The target is guanylate kinase from leotiomyceta.

Target sequence: MAPVRDPRPIVISGPSGVGKGTLYGLLFQRHPDTFTLSVSHTTRGPRPGEQDGVHYHFVTKDEFLALKEKNGFVENAQFGDNFYGTSKQTIEEQNKKGKTVVLDIEVEGVKQIQAQKYPARYVFIAPPSEEELEKRLRGRGTEKEESIQKRLKQAKVELDYAKTGVHDITIVNDDLETAYKKLEDFIFNSPAQETPN

Starting binder sequence: EFMRFADQLIYKARSLSPEELEEFRKKLIKRLKRMAEEYEASGGRPNEQFFSEAFALFIVAYNLGFEIPEELEEFHRQVIMNYAVFRRSQ

Predicted starting complex, target first:
């Protein structure tokens, strides 16, 4: 197994509807032996067909909070009654298997990783414009105006944070293949760093 | 092989009139919504073929500039996750 060129996780963020999932999905499709998603910890019970250590690390709330107390997460969040987090150990284990971890994280998680000064590569996926993002979010669906306004408000938070210059690259996702090539070039043409720890 | 099918759909869709393209968009989104419902009803047990098809359909949607309804975002994440799992098992 060839060693990973750069063990730092790739942190991908951007507003809902911008196409982040499609971009990093292409990364997995075209480079199946190089990248992996992080297997998050969660306090949610497994759905039928989900496997511990594959889809999530399914843990109790007490186990989750114990790991959090030991600073075991690069980021964590609560959604409803359940906690989700990305552990440092999971990233290290994947790096030892020759995989670079991709993290699809909202802005609050990005801030957590940055505040810890955890070595990572930060990619922001932007819409061509705020007007185009609104058009994409409204679509021709039947979503309630309240839901659309909530998503636009959250998108504004993310776009404003990106303007502070914290990301290593901003990729405008207008044409999918063009955006993907920029992502690929960034990942493979950035200077390598030593394995963390 | 679903990715070849996706390429063929994208190619064909680009020759469609605006009205035909809108009908195709509606059918594609409806297909993805039905797949999301099947995923939930099955308790998350669909096979590799299901996830490969769903992944390809999301690729088609994004390549053609179709908006993905918010209700499909979690399904999309599950599709990507399961697609990666099946590729690792090869």
């Amino acid at each position: 197994m060839a060693p990973v060129r750069d063990p730092r996780p790739i942190v991908i963020s951007g507003p809902s509807g911008v196409g982040k999932g499609t971009l990093y999905g292409l990364l997995f499709q075209r480079h199946p032996d190089t990248f992996t998603l992080s297997v998050s910890h969660t306090t949610r019970g497994p759905r039928p067909g989900e496997q511990d250590g594959v889809h999530y690390h399914f843990v109790t709330k007490d186990e989750f909070l114990a790991l959090k107390e030991k600073n075991g997460f690069v980021e964590n969040a609560q959604f409803g009654d359940n906690f989700y987090g990305t552990s440092k150990q999971t990233i290290e284990e994947q790096n030892k298997k020759g995989k670079t971890v991709v993290l699809d994280i909202e802005v609050e998680g990005v801030k957590q990783i940055q505040a810890q000064k955890y070595p990572a590569r930060y990619v922001f996926i932007a819409p061509p414009s705020e007007e185009e993002l609104e058009k994409r979010l409204r679509g021709r669906g039947t979503e309630k105006e309240e839901s659309i306004q909530k998503r636009l408000k959250q998108a504004k938070v993310e776009l404003d944070y990106a303007k502070t210059g914290v990301h290593d690259i901003t990729i405008v996702n207008d044409d999918l293949e063009t955006a993907y090539k920029k992502l690929e070039d960034f990942i493979f043409n950035s200077p390598a760093q030593e394995t963390p720890n | 092989e679903f990715m070849r099918f996706a390429d063929q759909l994208i190619y064909k869709a680009r020759s469609l009139s605006p009205e035909e393209l809108e009908e195709f968009r509606k059918k594609l989104i409806k297909r993805l919504k039905r797949m999301a419902e099947e995923y939930e009803a099955s308790g998350g047990r669909p096979n590799e073929q299901f996830f490969s098809e769903a992944f390809a359909l999301f690729i088609v949607a994004y390549n053609l500039g179709f908006e993905i309804p918010e209700e499909l975002e979690e399904f999309h994440r599950q599709v990507i996750m399961n697609y990666a799992v099946f590729r690792r098992s090869q």

Every structure described here is a computed model, and whether a change strengthens, weakens or preserves binding is likewise calculated rather than measured.

What happens when the starting binder takes F55N and I80D? Its Phe55, in the third helix, rests against the target's Gly25 and Gln29, and its Ile80, in the fourth, against Gly21, Tyr24 and Phe28. The mutant is predicted to bind more weakly, and both changes are dropped. The model finds no reliable placement for it. Polar side chains probably make poor cover for this largely nonpolar face of a target helix, though the two effects cannot be separated.

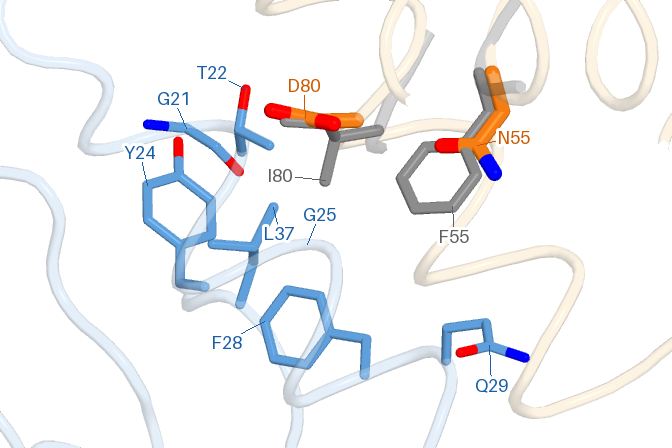
I80D and F55N, with the mutant laid onto the earlier design's pose, near target Gly21, Tyr24, Gly25, Phe28 and Gln29; old side chains are gray, new ones orange and target residues blue. Each close-up shows one of several predicted models, with close polar atoms joined by dashes; some don't hold up in repeat predictions, and the text doesn't count them.

How does the binder respond to N63V with E67N? Asn63, in the third helix, only grazes the target's Leu176, while Glu67, in the following loop, lies against Arg136 and Gly139. The pair is predicted to be advantageous, and this mutant becomes the parent sequence for further changes. Val63 packs against Leu176, and Asn67 hydrogen-bonds to the target's Glu143 and Leu137 backbone. Either the nonpolar match or the new polar bonds could be responsible.

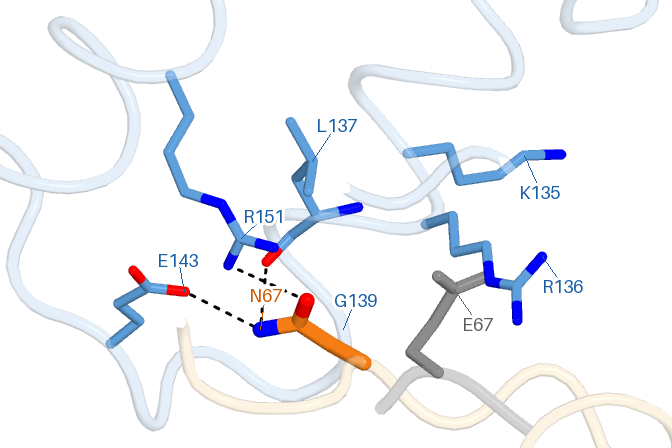
E67N beside target Arg136, Leu137, Gly139, Glu143 and Arg151.

What do E70K and M81G do in the fourth helix? The binder's Glu70 touches the target's Arg151 and sits near the like-charged Glu143, while Met81 contacts Leu37 and His55. Together the changes are expected to hurt, so the parent sequence stays. Lys70 makes a backbone hydrogen bond to Glu143, but the binder's Asn67 loses its own bond to that residue, and Gly81 hardly reaches Leu37. Lost packing, glycine's tendency to loosen helices and a positive charge beside Arg151 may all contribute.

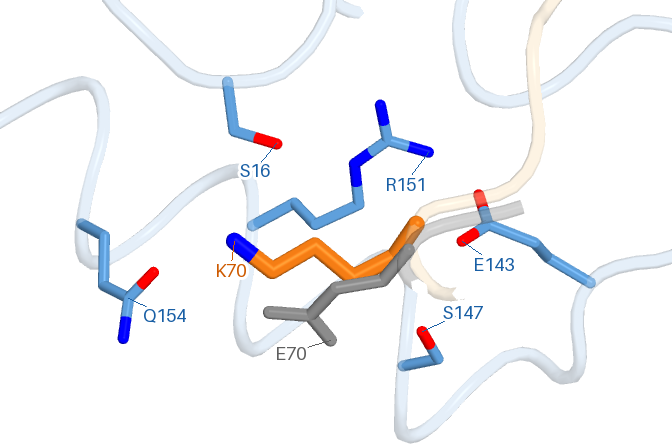
E70K with target Ser16, Glu143, Ser147 and Arg151.

What about I80M and N82S, on the same helix? The binder's Ile80 covers the target's Gly21, Tyr24 and Phe28, and Asn82 hydrogen-bonds to His55. This mutant is predicted to bind more weakly and is set aside. Its position on the target is too uncertain for contacts to be read, so this comparison cannot say which change is at fault.

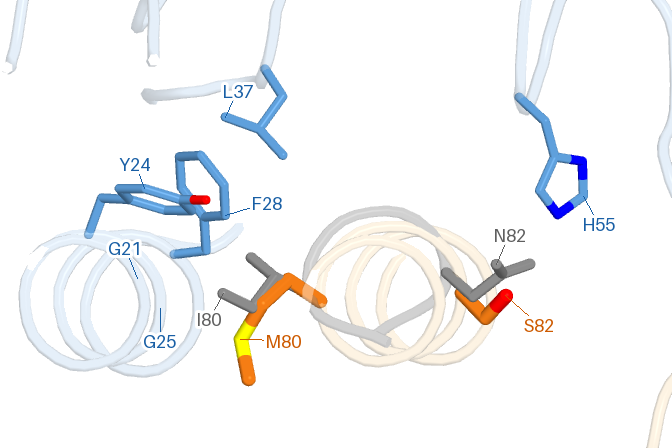
I80M and N82S near target Gly21, Tyr24, Phe28 and His55.

Does it matter which positive residue sits at binder position 77? R77K replaces a fourth-helix arginine that forms a salt bridge with the target's Asp104. The change is expected to help, and it joins the parent sequence. Lys77 makes only slight contact with Asp104, while the binder's His76 gains a hydrogen bond to the target's Thr22 and other contacts shift. The smaller lysine may let the helix settle differently, but the contacts offer no clear explanation.

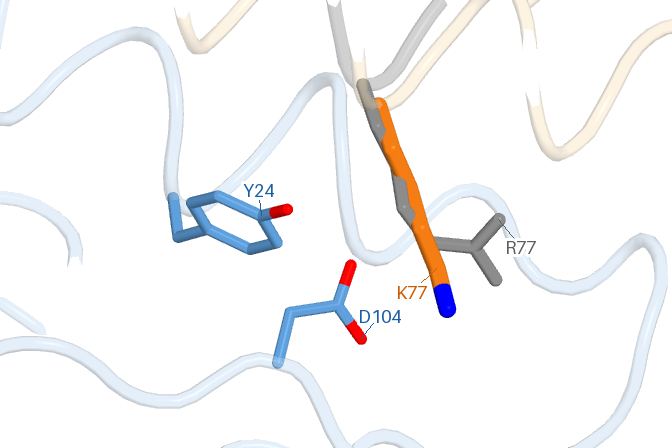
R77K with target Tyr24 and Asp104.

What follows from H76F, one position earlier? The binder's His76 lies on the target's Gly21 and hydrogen-bonds to Thr22. The mutant is predicted to bind more tightly and is carried forward. Phe76 gives up the hydrogen bond and packs against both residues. Glycine has no side chain and leaves the target's backbone exposed, so a flat, nonpolar ring plausibly makes a better lid than a polar one.

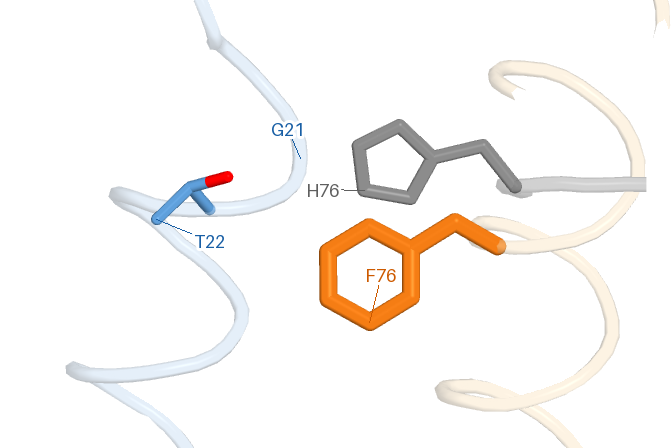
H76F beside target Gly21 and Thr22.

How does M81K fare? In the parent sequence, Met81 reaches from the fourth helix to Leu37, on a target strand. The change is predicted to be very damaging and is discarded. Lys81 still touches Leu37, so mere contact is apparently not enough. Lysine resembles methionine in length, but its charged tip is probably costly to bury beside a leucine.

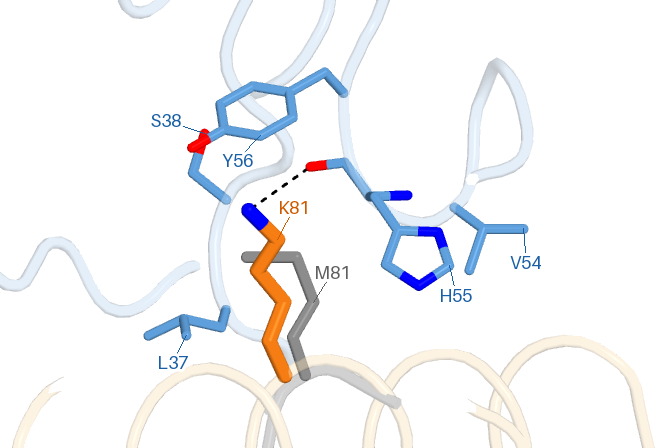
M81K among target Leu37, Ser38, Val54, His55 and Tyr56.

What is the effect of R25L combined with V63F? Arg25, in the binder's second helix, touches and hydrogen-bonds to the target's Thr142, and Val63 packs against Leu176. The pair is expected to hurt considerably, and neither change is kept. Leu25 lies against the target's Arg140 instead, while Phe63 remains on Leu176. Leucine's inability to form a side-chain hydrogen bond may matter, as may crowding by the larger ring.

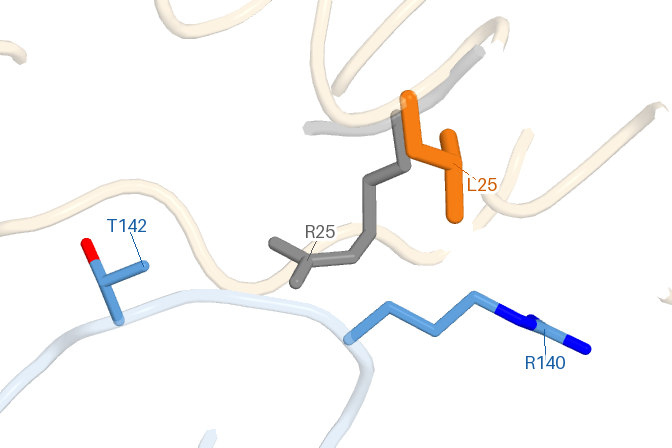
R25L with target Arg140 and Thr142.

What does Y83T do? The binder's Tyr83, late in the fourth helix, leans on the target's Gln29. This mutant is predicted to bind much more weakly, leaving the parent sequence in place. Thr83 holds no lasting contact with the target, and farther up the helix Lys77 loses a hydrogen bond to the backbone of the target's Asp104. Threonine is probably too short to reach Gln29, and its branching is less suited to a helix.

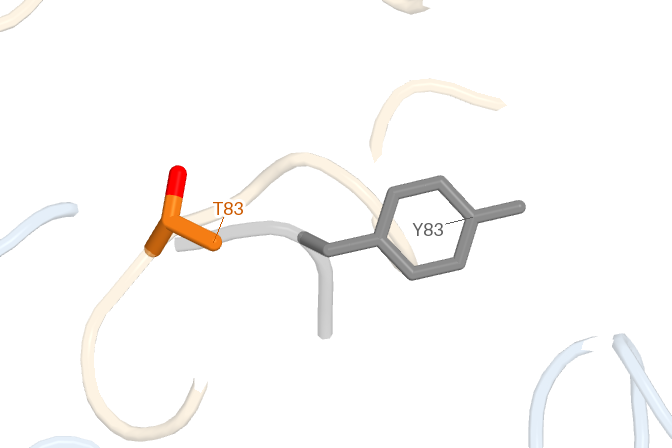
Y83T, with the old binder laid onto the new pose and no target residue close enough to be drawn.

What if P18R and F55S are made together? Pro18, in the binder's second helix, just brushes the target's Arg140, whereas Phe55 covers Gly25 and Gln29. The combination is predicted to be highly damaging and is not adopted. Neither new residue keeps a consistent contact with the target. Serine presumably leaves bare the patch that the ring covered, echoing the mutant containing F55N, but in both cases a second change clouds the interpretation.

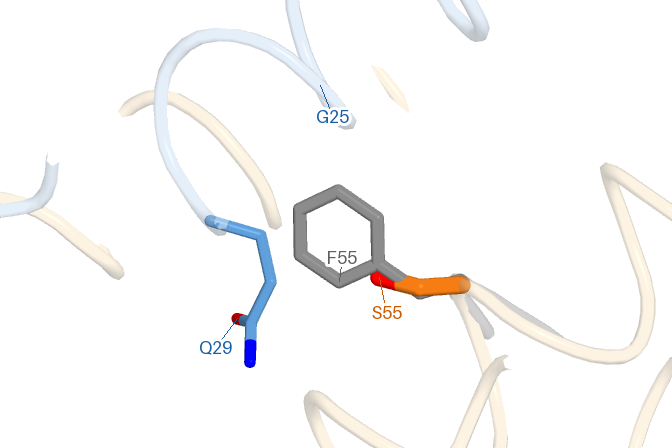
F55S with target Gly25 and Gln29.

How do N67Q and K77N affect the interface? The binder's Asn67 hydrogen-bonds to the target's Glu143, Arg151 and Leu137 backbone, and Lys77 touches Asp104 and bonds to its backbone. Much weaker binding is predicted, so the parent sequence stands. Gln67 loses those bonds and rests on Arg136 and Gly139, just as the original glutamate did, while Asn77 loses steady contact. One side chain may be too long for its site and the other too short.

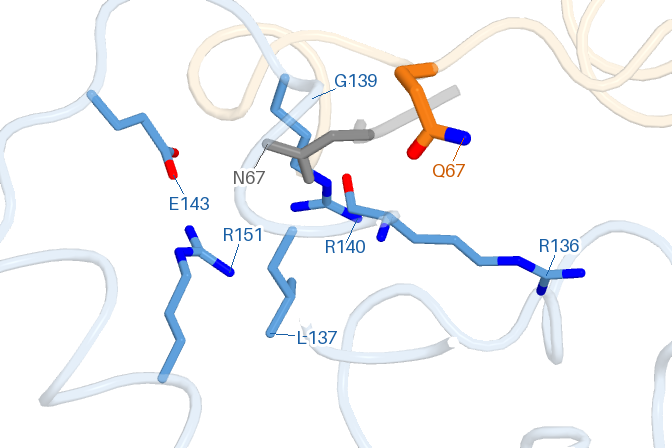
N67Q near target Arg136, Leu137, Gly139, Glu143 and Arg151.

What does I80M do on its own? The binder's Ile80 now nestles among the target's Gly21, Tyr24, Gly25, Phe28 and Leu37. The change is expected to hurt a great deal and is rejected. Met80 keeps Tyr24, Gly25 and Phe28 but lets go of Gly21 and Leu37. Both side chains are nonpolar, so shape is the likely issue: branched isoleucine seems to fill this hollow better than slender, flexible methionine.

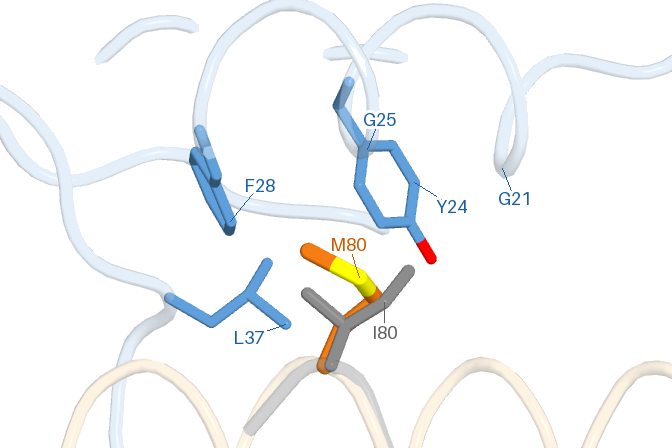
I80M among target Gly21, Tyr24, Gly25, Phe28 and Leu37.

What comes of G65Y? Gly65, in the loop after the binder's third helix, has only a glancing contact with the target's Arg136. The mutant is predicted to bind far more weakly, and glycine stays. Tyr65 does pack against Arg136, so the local contacts do not account for the result. Glycine can adopt backbone angles that strain other residues, and this loop may need them to position the nearby Asn67.

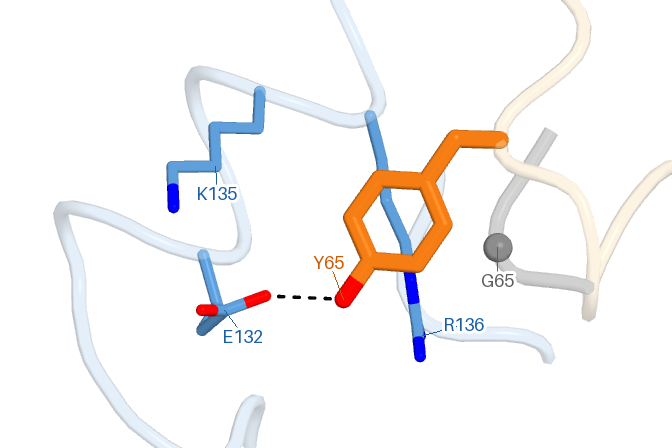
G65Y beside target Glu132, Lys135 and Arg136.

How do M3Y and F66L compare with the parent sequence? Met3, in the binder's first helix, skims the target's Leu26, Arg30 and Glu177, and the loop residue Phe66 skims Arg136. The pair is predicted to be strongly damaging and goes no further. Tyr3 packs against Leu26 and hydrogen-bonds to Arg30, displacing or at least coinciding with the loss of the binder's Phe2 from Leu26, while Leu66 remains marginal. The contacts hardly explain so large a drop; either original residue might support the binder's own fold.

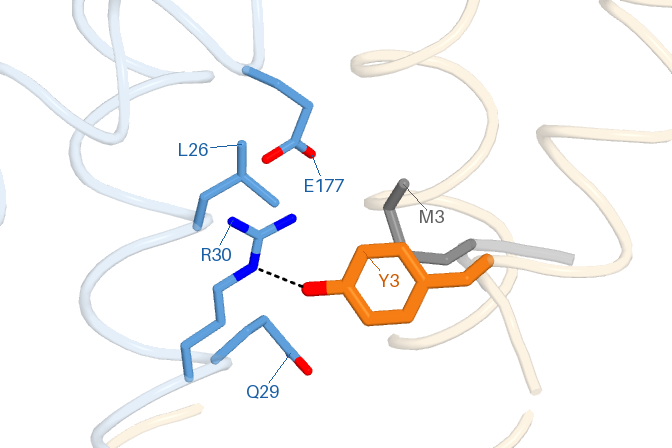
M3Y with target Leu26, Gln29, Arg30 and Glu177.

What difference does E19V make? Glu19, in the binder's second helix, is only faintly in touch with the target's Arg140. The change is predicted to be tolerated, with binding about the same, and the parent sequence is retained. Val19 has no regular target contact, which suggests a peripheral position. The binder's Arg25 and Arg45 lose hydrogen bonds to the target's Thr142 and Gly49, as in several weaker mutants, so those losses alone probably do not explain the earlier drops.

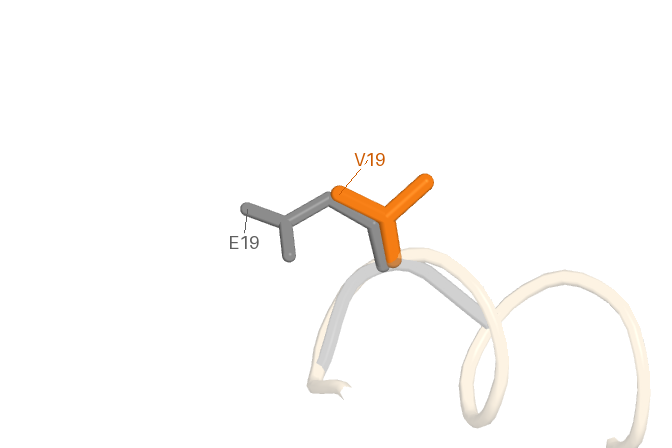
E19V, with no target residue close enough to be drawn.

What does N82S do on its own? The binder's Asn82 hydrogen-bonds to His55, in a target loop. Tighter binding is predicted, and the change enters the parent sequence. Ser82 keeps the bond, the binder's Tyr39 forms one to His55 too, and its Arg45 moves from the target's Gly49 to Gln51. The shorter side chain may let the binder fit this loop more closely. In hindsight, I80M is the likelier liability in the earlier pairing, although that mutant had a different parent.

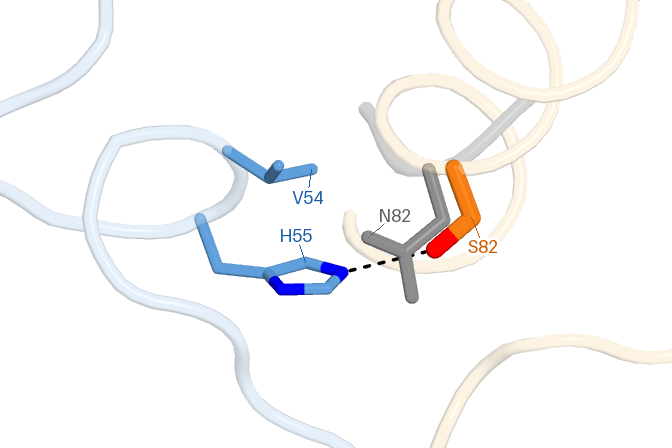
N82S with target Val54 and His55.

What happens with E1D and A84L? Neither Glu1, at the binder's N-terminus, nor Ala84, in the fourth helix, has a persistent contact with the target. The pair is predicted to be advantageous, and both changes are kept. Asp1 stays clear, while Leu84 packs against the target's Phe28, Thr36 and Leu37. Nearby, the binder's Tyr83 and Arg87 gain hydrogen bonds to the target's Gln29 and Phe28 backbone, respectively. Filling a nonpolar gap is a plausible reason, though neither change is tested alone.

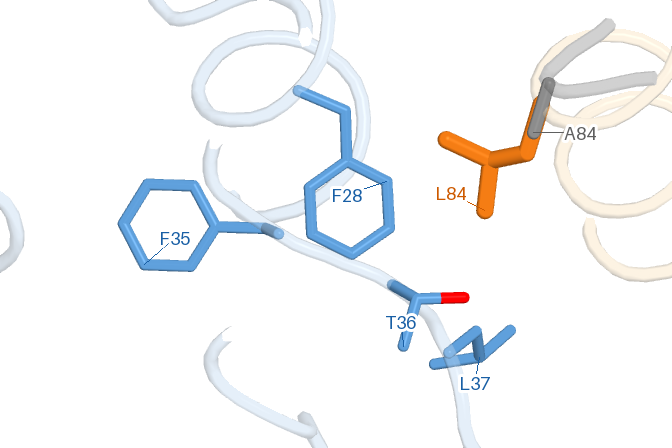
A84L beside target Phe28, Phe35, Thr36 and Leu37.

This mutant is the best design overall. It carries E1D, N63V, E67N, H76F, R77K, N82S and A84L, has a confidently modelled interface, and is predicted to bind much more tightly than the starting binder.

Final binder sequence: DFMRFADQLIYKARSLSPEELEEFRKKLIKRLKRMAEEYEASGGRPNEQFFSEAFALFIVAYVLGFNIPEELEEFFKQVIMSYLVFRRSQ

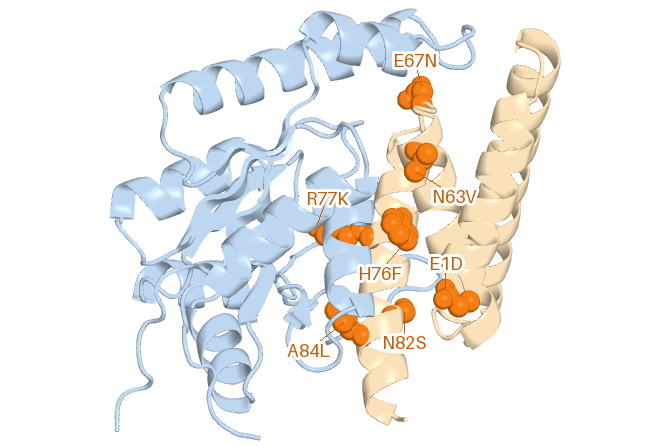
The whole final complex, with the target pale blue, the binder pale orange and side chains that differ from the start shown as orange spheres.

So what does this target want from a binder? The predictions favor well-fitted nonpolar side chains along the binder's fourth helix: phenylalanine at 76 over the target's Gly21, isoleucine at 80 against Tyr24 and Phe28, methionine at 81 on Leu37, and tyrosine at 83 on Gln29. The best design also has Leu84 against the target's Phe28 and Leu37, Phe55 over Gly25 and Val63 on Leu176, though the evidence for these comes from paired changes.

Around that core, the predictions favor polar groups with the right reach: serine at 82 for the target's His55, lysine rather than arginine at 77 near Asp104 and, less certainly, asparagine at 67 for Glu143, Arg151 and the Leu137 backbone. They also favor keeping glycine at 65. They argue against a charge at 81, methionine at 80, a short side chain at 83 and, from paired changes, small polar residues at 55. Extra contacts alone are no guarantee of tighter predicted binding, and a hydrogen bond can be worth trading for better packing.